Biochemist: A histidine sits amid the site, on a helix near the end of our target, a glutaredoxin domain-containing protein from Gammaproteobacteria.

The target reads: MSIIRFILGRIILILNQLTLPKPVARTAEQQIQINQLTQQLSLYEMLACPYCVKVRREFFRLGLNITTVDVKKNPAEMDRLVQHGGKFQVPCLKIVAQDDTIWLYESEQIIQHVHALLET

The starting nanobody reads: QVQLQESGGGLVQPGGSLRLSCAASGSIANVRVMGWYRQAPGKQREPVAISSRRRTTSYAEPVKGRFTISRDNAQNKVYLQMNSLKPEDTAVYYCWLLDEDTPEYSWGQGTQVTVSS

Modelled complex:
């Protein structure tokens, strides 16, 4: 089982790299404003998780500079996700509010959030 | 920073309806994104509904077809119409928004919704 998952993970990463979408074109000033709108967001993920790849591809297409946190490489952040998010599930979008933190699960919900945020 | 105050919660029987209201202290015409979260006892907040500036909406799967988000820019209010309520909808409901001018998320104090027989 772990060998099969490792091979599938490598295939997913290779296909992702070979088929990256074309990002939205923006001026440098527009990109600075987009970066400000997304600076409170972090994506908790695992590199080869298919749903995480789906989210990262959409972030790349949209030209978003959202910090990613690989929970396999960061045990303390894995613990933070479980303790404060409420479950060990990736992808999860961490949203830092003024006095609180919101943990948004499910790739579809994450994508819908950033689409709504960017809509002018 | 816009201040938010929810109202309209209460006790309702399964199958009933409630309309939540969220009053904003300032104009919501320039809000980038707004929505509702809920938090059941002992659980983390979870999304319920989201609306973009152009009023494109999305909903969490448990509430699709039953809940409707809307807003009134003239009165600076956000609404959540909740129909066909179930016991699992029992939670504190919070409205939130992201203001364009100070791109910080704001959220209210919450309103309790209790669905039981």
């Amino acid at each position: 089982m772990s060998i099969i998952r490792f091979i599938l993970g490598r295939i997913i990463l290779i296909l992702n790299q070979l088929t990256l979408p074309k990002p939205v074109a923006r001026t440098a000033e527009q990109q600075i404003q987009i970066n400000q709108l997304t600076q409170q967001l972090s994506l908790y993920e695992m590199l080869a998780c298919p749903y995480c790849v789906k989210v990262r591809r959409e972030f790349f297409r949209l030209g978003l500079n959202i910090t990613t946190v690989d929970v396999k490489k960061n045990p303390a952040e894995m613990d933070r996700l479980v303790q404060h998010g409420g479950k060990f599930q990736v992808p999860c979008l961490k949203i830092v509010a003024q006095d609180d933190t919101i943990w948004l699960y499910e790739s579809e919900q994450i994508i819908q959030h950033v689409h709504a945020l960017l809509e002018t | 920073q816009v201040q938010l105050q929810e109202s309209g919660g209460g006790l309702v029987q399964p199958g009933g309806s409630l309309r939540l209201s969220c009053a904003a202290s300032g104009s919501i015409a320039n809000v980038r994104v707004m929505g509702w979260y809920r938090q059941a006892p002992g659980k983390q907040r979870e999304p319920v509904a989201i609306s973009s500036r152009r009023r494109t909406t999305s909903y969490a799967e448990p509430v699709k077809g039953r809940f409707t988000i809307s807003r009134d820019n003239a009165q600076n209010k956000v609404y959540l119409q909740m129909n066909s309520l179930k016991p699992e909808d029992t939670a504190v409901y919070y409205c939130w928004l992201l203001d364009e001018d100070t791109p910080e998320y704001s959220w209210g104090q919450g309103t309790q919704v209790t669905v039981s027989s």

How do they meet?

Structural biologist: The structures are predictions, and every effect on binding comes from a computed interface score rather than an experiment. Numbering runs sequentially along each chain, with no antibody scheme. That histidine, target His113, touches binder Ile50, Trp96 and Tyr105. The binder's CDR1 and CDR2 loops lie against the helix's end, around Ala116, Leu117 and Glu119, while its framework covers target Ile102 and Leu104. Each trial modifies the template, meaning the best design so far.

Biochemist: What comes of swapping binder Arg32 to Lys and Tyr105 to Glu?

Structural biologist: The pair is far inferior by the score. In the template, Arg32 touches target Leu37 and hydrogen-bonds to the Leu117 backbone. Tyr105 nestles among target Gln40, Leu41, Ile95 and Ala97 and hydrogen-bonds to His113. The variant has no reliable pose, and this trial cannot apportion blame.

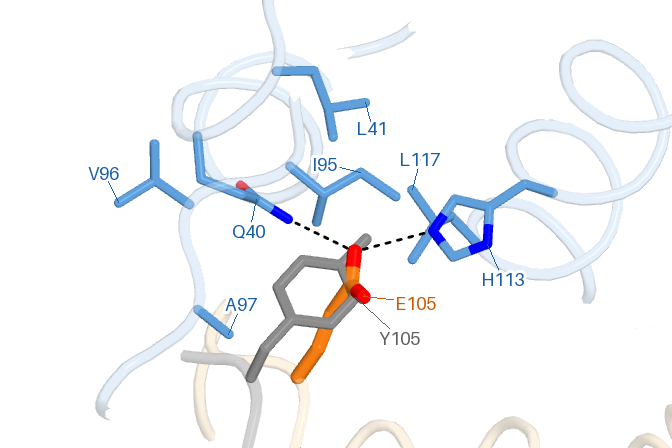
Binder Tyr105 to Glu, old side chain gray and new orange, with target residues including Leu41, Ile95 and His113 in blue. In every panel, a dashed line is a polar contact in that particular model; a bond that most other predictions lack is treated as absent in the text.

Biochemist: And Pro103 to Gly, in the binder's CDR3?

Structural biologist: That is inferior by the score. Proline rests against target Gln36 and Leu37, and its backbone hydrogen-bonds to Gln40. With glycine, the binder cannot be placed confidently, perhaps because the loop becomes too flexible.

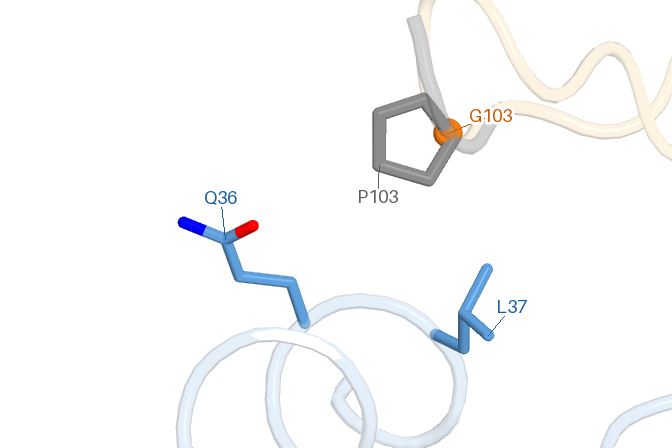
Binder Pro103 to Gly, beside target Gln36 and Leu37.

Biochemist: What about Leu98 to Phe in the same loop?

Structural biologist: It is superior by the score and becomes the template. Leucine contacts target Leu117, whereas phenylalanine reaches Leu37 too, although binder Pro103 loses its own contact there. The larger ring plausibly helps by bridging these hydrophobic side chains.

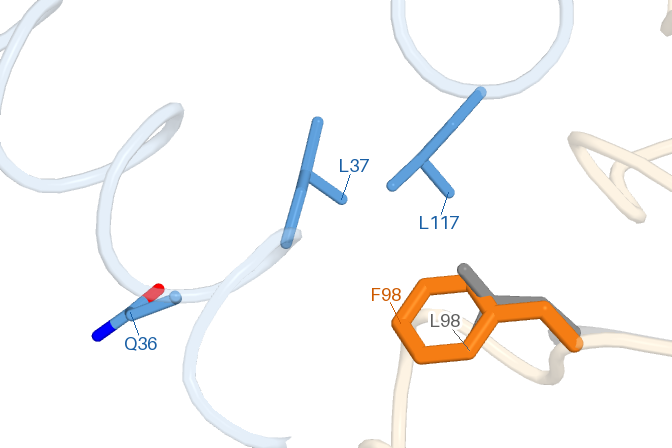
Binder Leu98 to Phe, with target Gln36, Leu37 and Leu117.

Biochemist: How do binder Ser52 to Thr and Asp101 to Val fare together?

Structural biologist: By the score they are superior, so both carry forward. In CDR2, threonine keeps serine's contact with target Ala116 but loses its hydrogen bond to Glu119, as does binder Thr56. That glutamate instead forms salt bridges with binder Arg32 and Arg53, which may explain the gain. Position 101, in CDR3, makes no steady contact before or after, but neither swap can be credited alone.

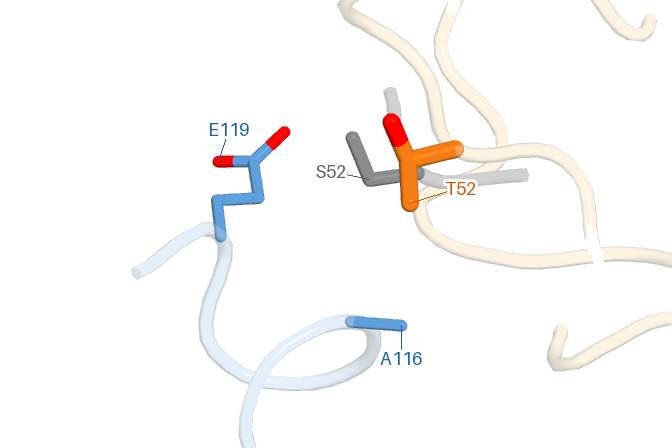
Binder Ser52 to Thr, near target Ala116 and Glu119.

Biochemist: What happens with Ser58 to Tyr in the binder's CDR2?

Structural biologist: Tyrosine is superior by the score and joins the template. It trades serine's hydrogen bond to target Gln112 for packing against Gln112 and Ala116. Binder Ile50 also reaches target Ala116, while binder Arg32 loses its backbone hydrogen bond. Covering the helix with a broad ring seems to outweigh those bonds.

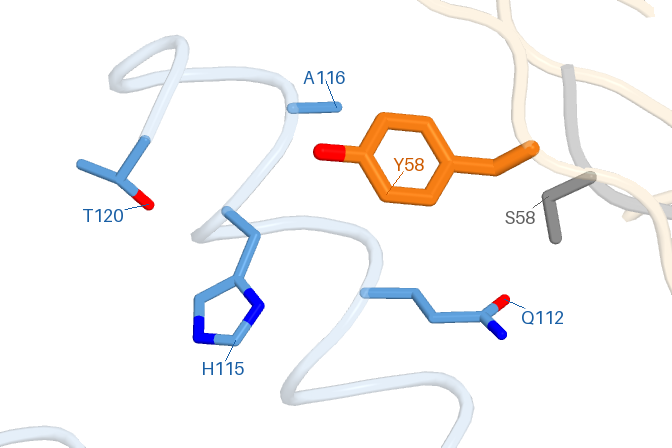
Binder Ser58 to Tyr, with target Gln112, His115 and Ala116.

Biochemist: And binder Tyr58 to Gly?

Structural biologist: This trial is far inferior by the score. The ring's packing on target Gln112 and Ala116 dwindles to a graze of Gln112. Binder Trp107 picks up target Ala97, apparently too little to replace the missing side chain.

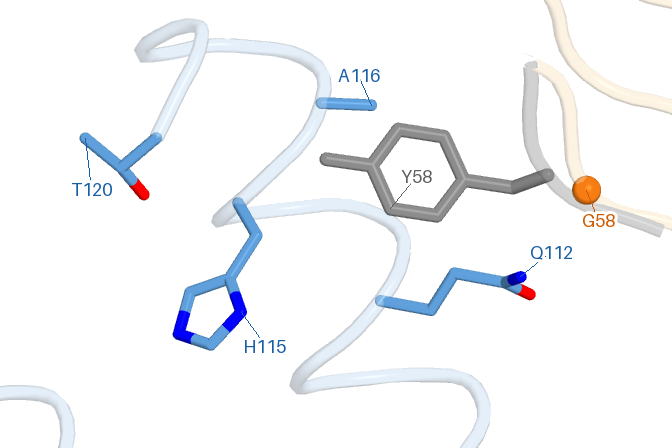
Binder Tyr58 to Gly, beside target Gln112, His115 and Ala116.

Biochemist: What does binder Arg53 to Pro do in that loop?

Structural biologist: It gives a design inferior by the score. Arginine holds target Glu119 through a salt bridge and a backbone hydrogen bond. Proline, which has neither a charge nor a backbone amide hydrogen, hardly reaches it. Binder Arg32 and Thr56 regain their earlier hydrogen bonds, possibly cushioning the loss.

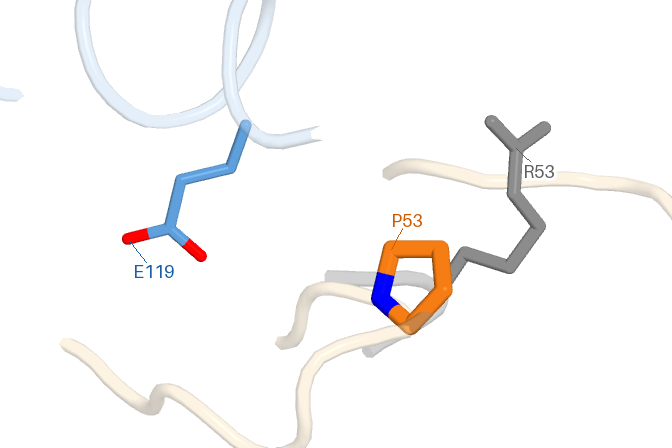
Binder Arg53 to Pro, with target Glu119.

Biochemist: Suppose the binder takes Thr52 to Val along with Pro103 to Ser?

Structural biologist: By the score, that combination is far inferior. In the current template, Thr52 lies against target Ala116 and Glu119, and the Pro103 backbone bonds to target Gln40. No dependable pose emerges for the variant. Losing threonine's hydroxyl, proline's rigidity or both could be responsible.

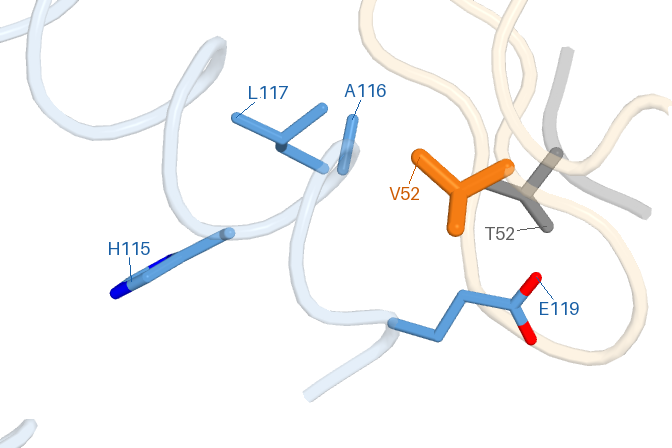
Binder Thr52 to Val, overlaid on the template's pose near target Ala116 and Glu119.

Biochemist: What about binder Tyr105 to Glu by itself?

Structural biologist: Alone, it is far inferior by the score, with no trustworthy pose. Tyrosine occupies a largely nonpolar pocket involving target Leu41, Ile95 and Ala97, where burying a carboxylate is probably costly. This swap could therefore suffice to explain the first trial, though it does not show that lysine at binder position 32 is harmless.

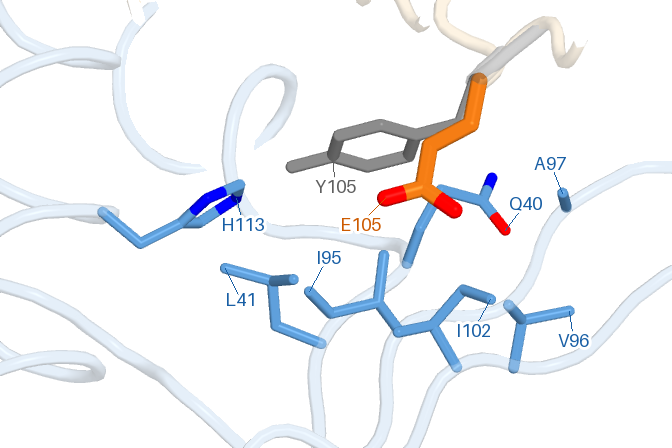
Binder Tyr105 to Glu, overlaid on the template's pose among target Leu41, Ile95 and His113.

Biochemist: How about binder Val33 to Phe in CDR1, with Arg54 to Asn in CDR2?

Structural biologist: Together they are inferior by the score. Phenylalanine keeps valine's contacts with target Ala116 and Leu117 and adds His113. Asparagine only brushes target Glu119, where arginine packs, and binder Arg32 stops packing against target Leu117 while regaining its backbone bond. Crowding by the ring or loss of positive charge might be the cause.

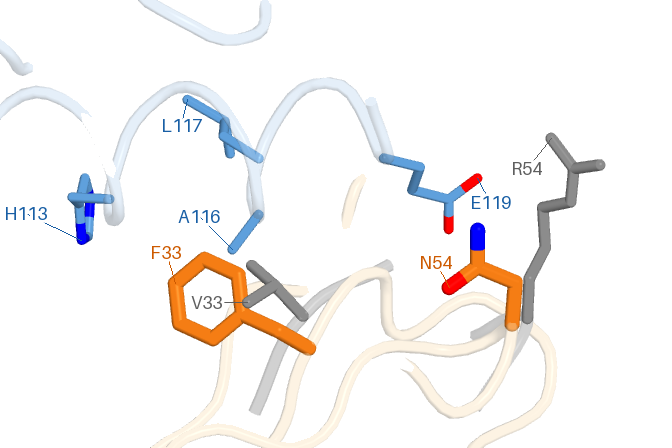
Binder Val33 to Phe and Arg54 to Asn, with target His113, Ala116, Leu117 and Glu119.

Biochemist: And binder Tyr105 to Leu?

Structural biologist: Leucine is far inferior by the score, and the binder's placement becomes uncertain. It offers neither tyrosine's flat ring nor a hydroxyl for target His113, which suggests that hydrophobicity alone does not satisfy this pocket.

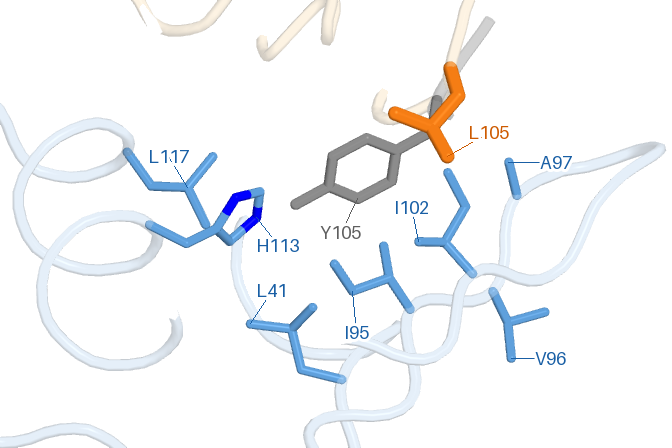
Binder Tyr105 to Leu, among target Leu41, Ile95, Ala97 and His113.

Biochemist: Where does binder Tyr58 to Gln land?

Structural biologist: It is far inferior by the score. Glutamine merely skims target Gln112 and Ala116, where tyrosine packs, although binder Arg32 recovers its backbone bond. A flexible polar chain appears to be a poor substitute for the ring.

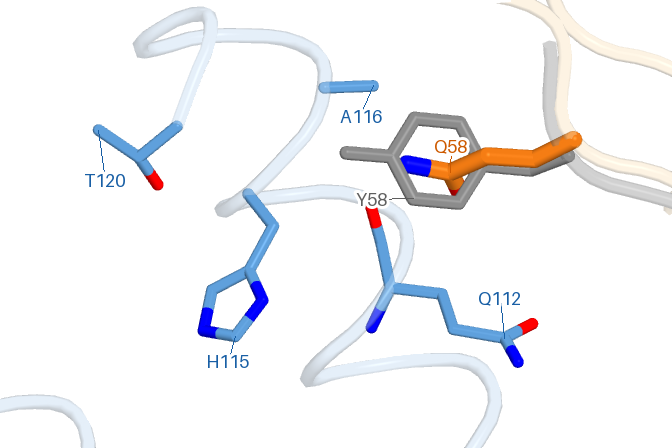
Binder Tyr58 to Gln, near target Gln112, His115 and Ala116.

Biochemist: What if binder Tyr58 to Ser and Phe98 to Leu restore those starting residues?

Structural biologist: The result is far inferior by the score. Serine scarcely meets target Gln112, and leucine only grazes target Leu37 and Leu117. The pose shifts, and binder Arg32 and Val33 lose their packing on that same Leu117. The rings may together steady their neighbours, consistent with each helping in its own trial.

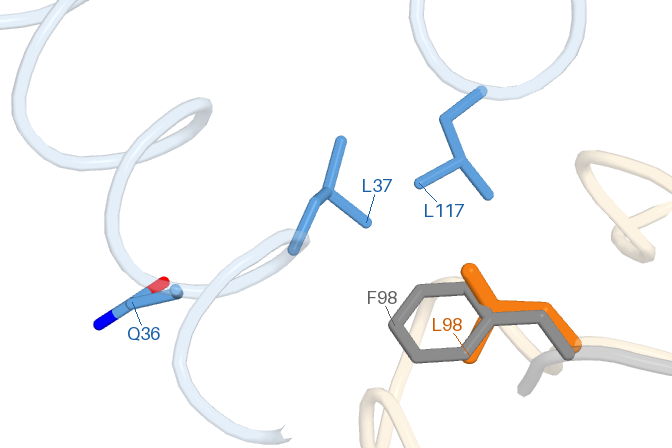
Binder Phe98 to Leu, beside target Gln36, Leu37 and Leu117.

Biochemist: What follows from binder Thr52 to Ile?

Structural biologist: A design far inferior by the score, without a convincing pose. Threonine fits against target Ala116 and Glu119, and isoleucine is bulkier and lacks its hydroxyl. Since serine also supports a pose here and the valine-containing variant does not, a small polar side chain seems preferred.

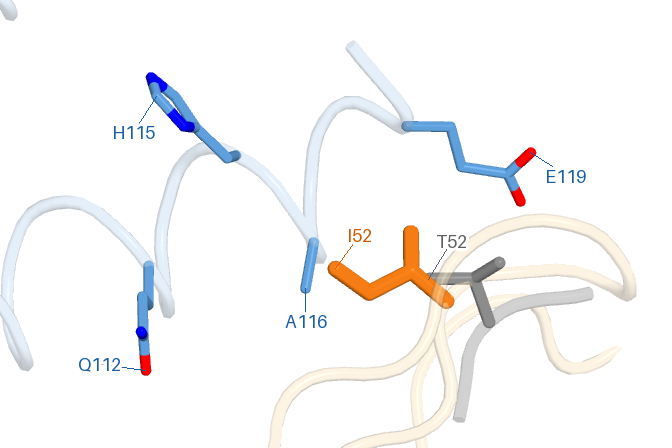
Binder Thr52 to Ile, overlaid on the template's pose beside target Ala116 and Glu119.

Biochemist: And Arg32 to Met in the binder's CDR1?

Structural biologist: By the score, methionine is far inferior. It retains arginine's contact with target Leu37 but loses Leu117. Removing a positive charge near target Glu119 might also matter, but the contacts alone do not explain so large a drop.

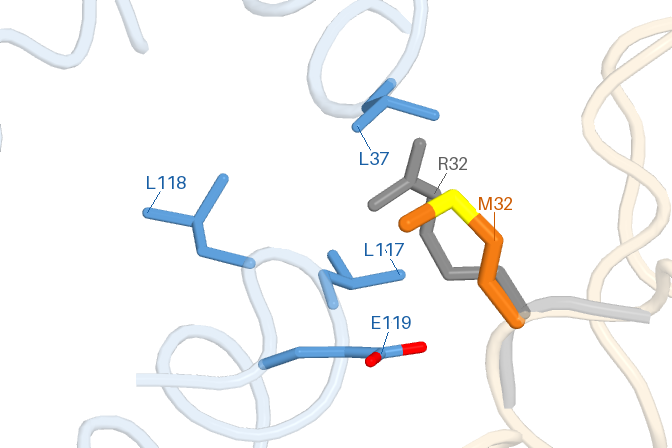
Binder Arg32 to Met, with target Leu37, Leu117 and Glu119.

Biochemist: How does binder Tyr105 to Arg fare?

Structural biologist: It is far inferior by the score, and no pose is predicted with confidence. Arginine is long and can donate hydrogen bonds, but its charge and flexibility probably suit the space between target Leu41, Ile95 and His113 much less than tyrosine's ring does.

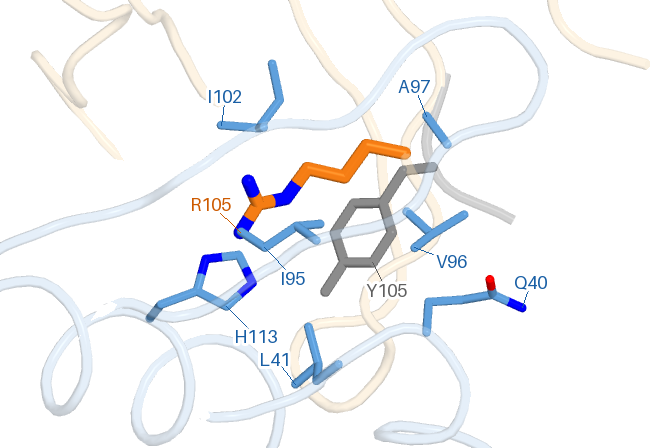
Binder Tyr105 to Arg, overlaid on the template's pose among target Leu41, Ile95 and His113.

Biochemist: What about Arg53 to Thr with Tyr59 to Phe, both in the binder's CDR2?

Structural biologist: Those swaps are far inferior by the score and leave the pose unresolved. Threonine cannot reproduce arginine's salt bridge to target Glu119, whereas Tyr59 only brushes target Gln112 to begin with. That makes the lost charge the likelier cause, though this trial does not isolate it.

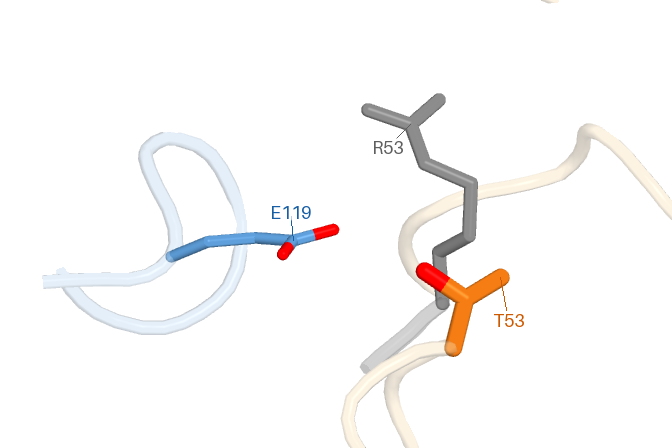
Binder Arg53 to Thr, overlaid on the template's pose near target Glu119.

Biochemist: Which design is best overall?

Structural biologist: The one carrying Ser52 to Thr, Ser58 to Tyr, Leu98 to Phe and Asp101 to Val. It is far superior to the start by the score, and its predicted interface is moderately confident.

Its sequence reads: QVQLQESGGGLVQPGGSLRLSCAASGSIANVRVMGWYRQAPGKQREPVAISTRRRTTYYAEPVKGRFTISRDNAQNKVYLQMNSLKPEDTAVYYCWLFDEVTPEYSWGQGTQVTVSS

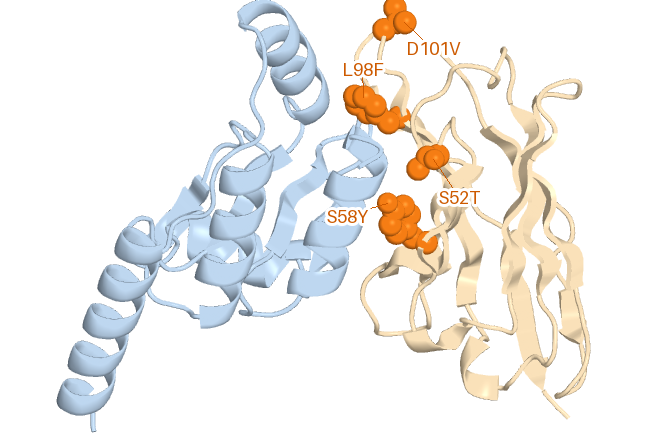
The whole final complex, target pale blue and binder pale orange, with side chains that differ from the start as orange spheres.

Biochemist: So what does this target want from a binder?

Structural biologist: The predictions favor aromatic rings around the target's His113 helix. Binder Tyr105 fills the pocket by target Leu41 and Ile95 and hydrogen-bonds to the histidine. Binder Phe98 spans target Leu37 and Leu117, and binder Tyr58 covers target Gln112 and Ala116.

At the helix's end, they favor a compact threonine at binder position 52, arginine at 53 to pair with target Glu119, and arginine at 32 lying across the target's leucines. Proline at binder position 103 also looks worth keeping, perhaps for loop shape, while valine at 101 has no demonstrated role of its own.

The swaps to avoid, on these predictions, put charged or aliphatic residues at binder position 105, small or flexible ones at 58, or a bulky hydrophobic one at 52, or take away the arginines at 32 and 53.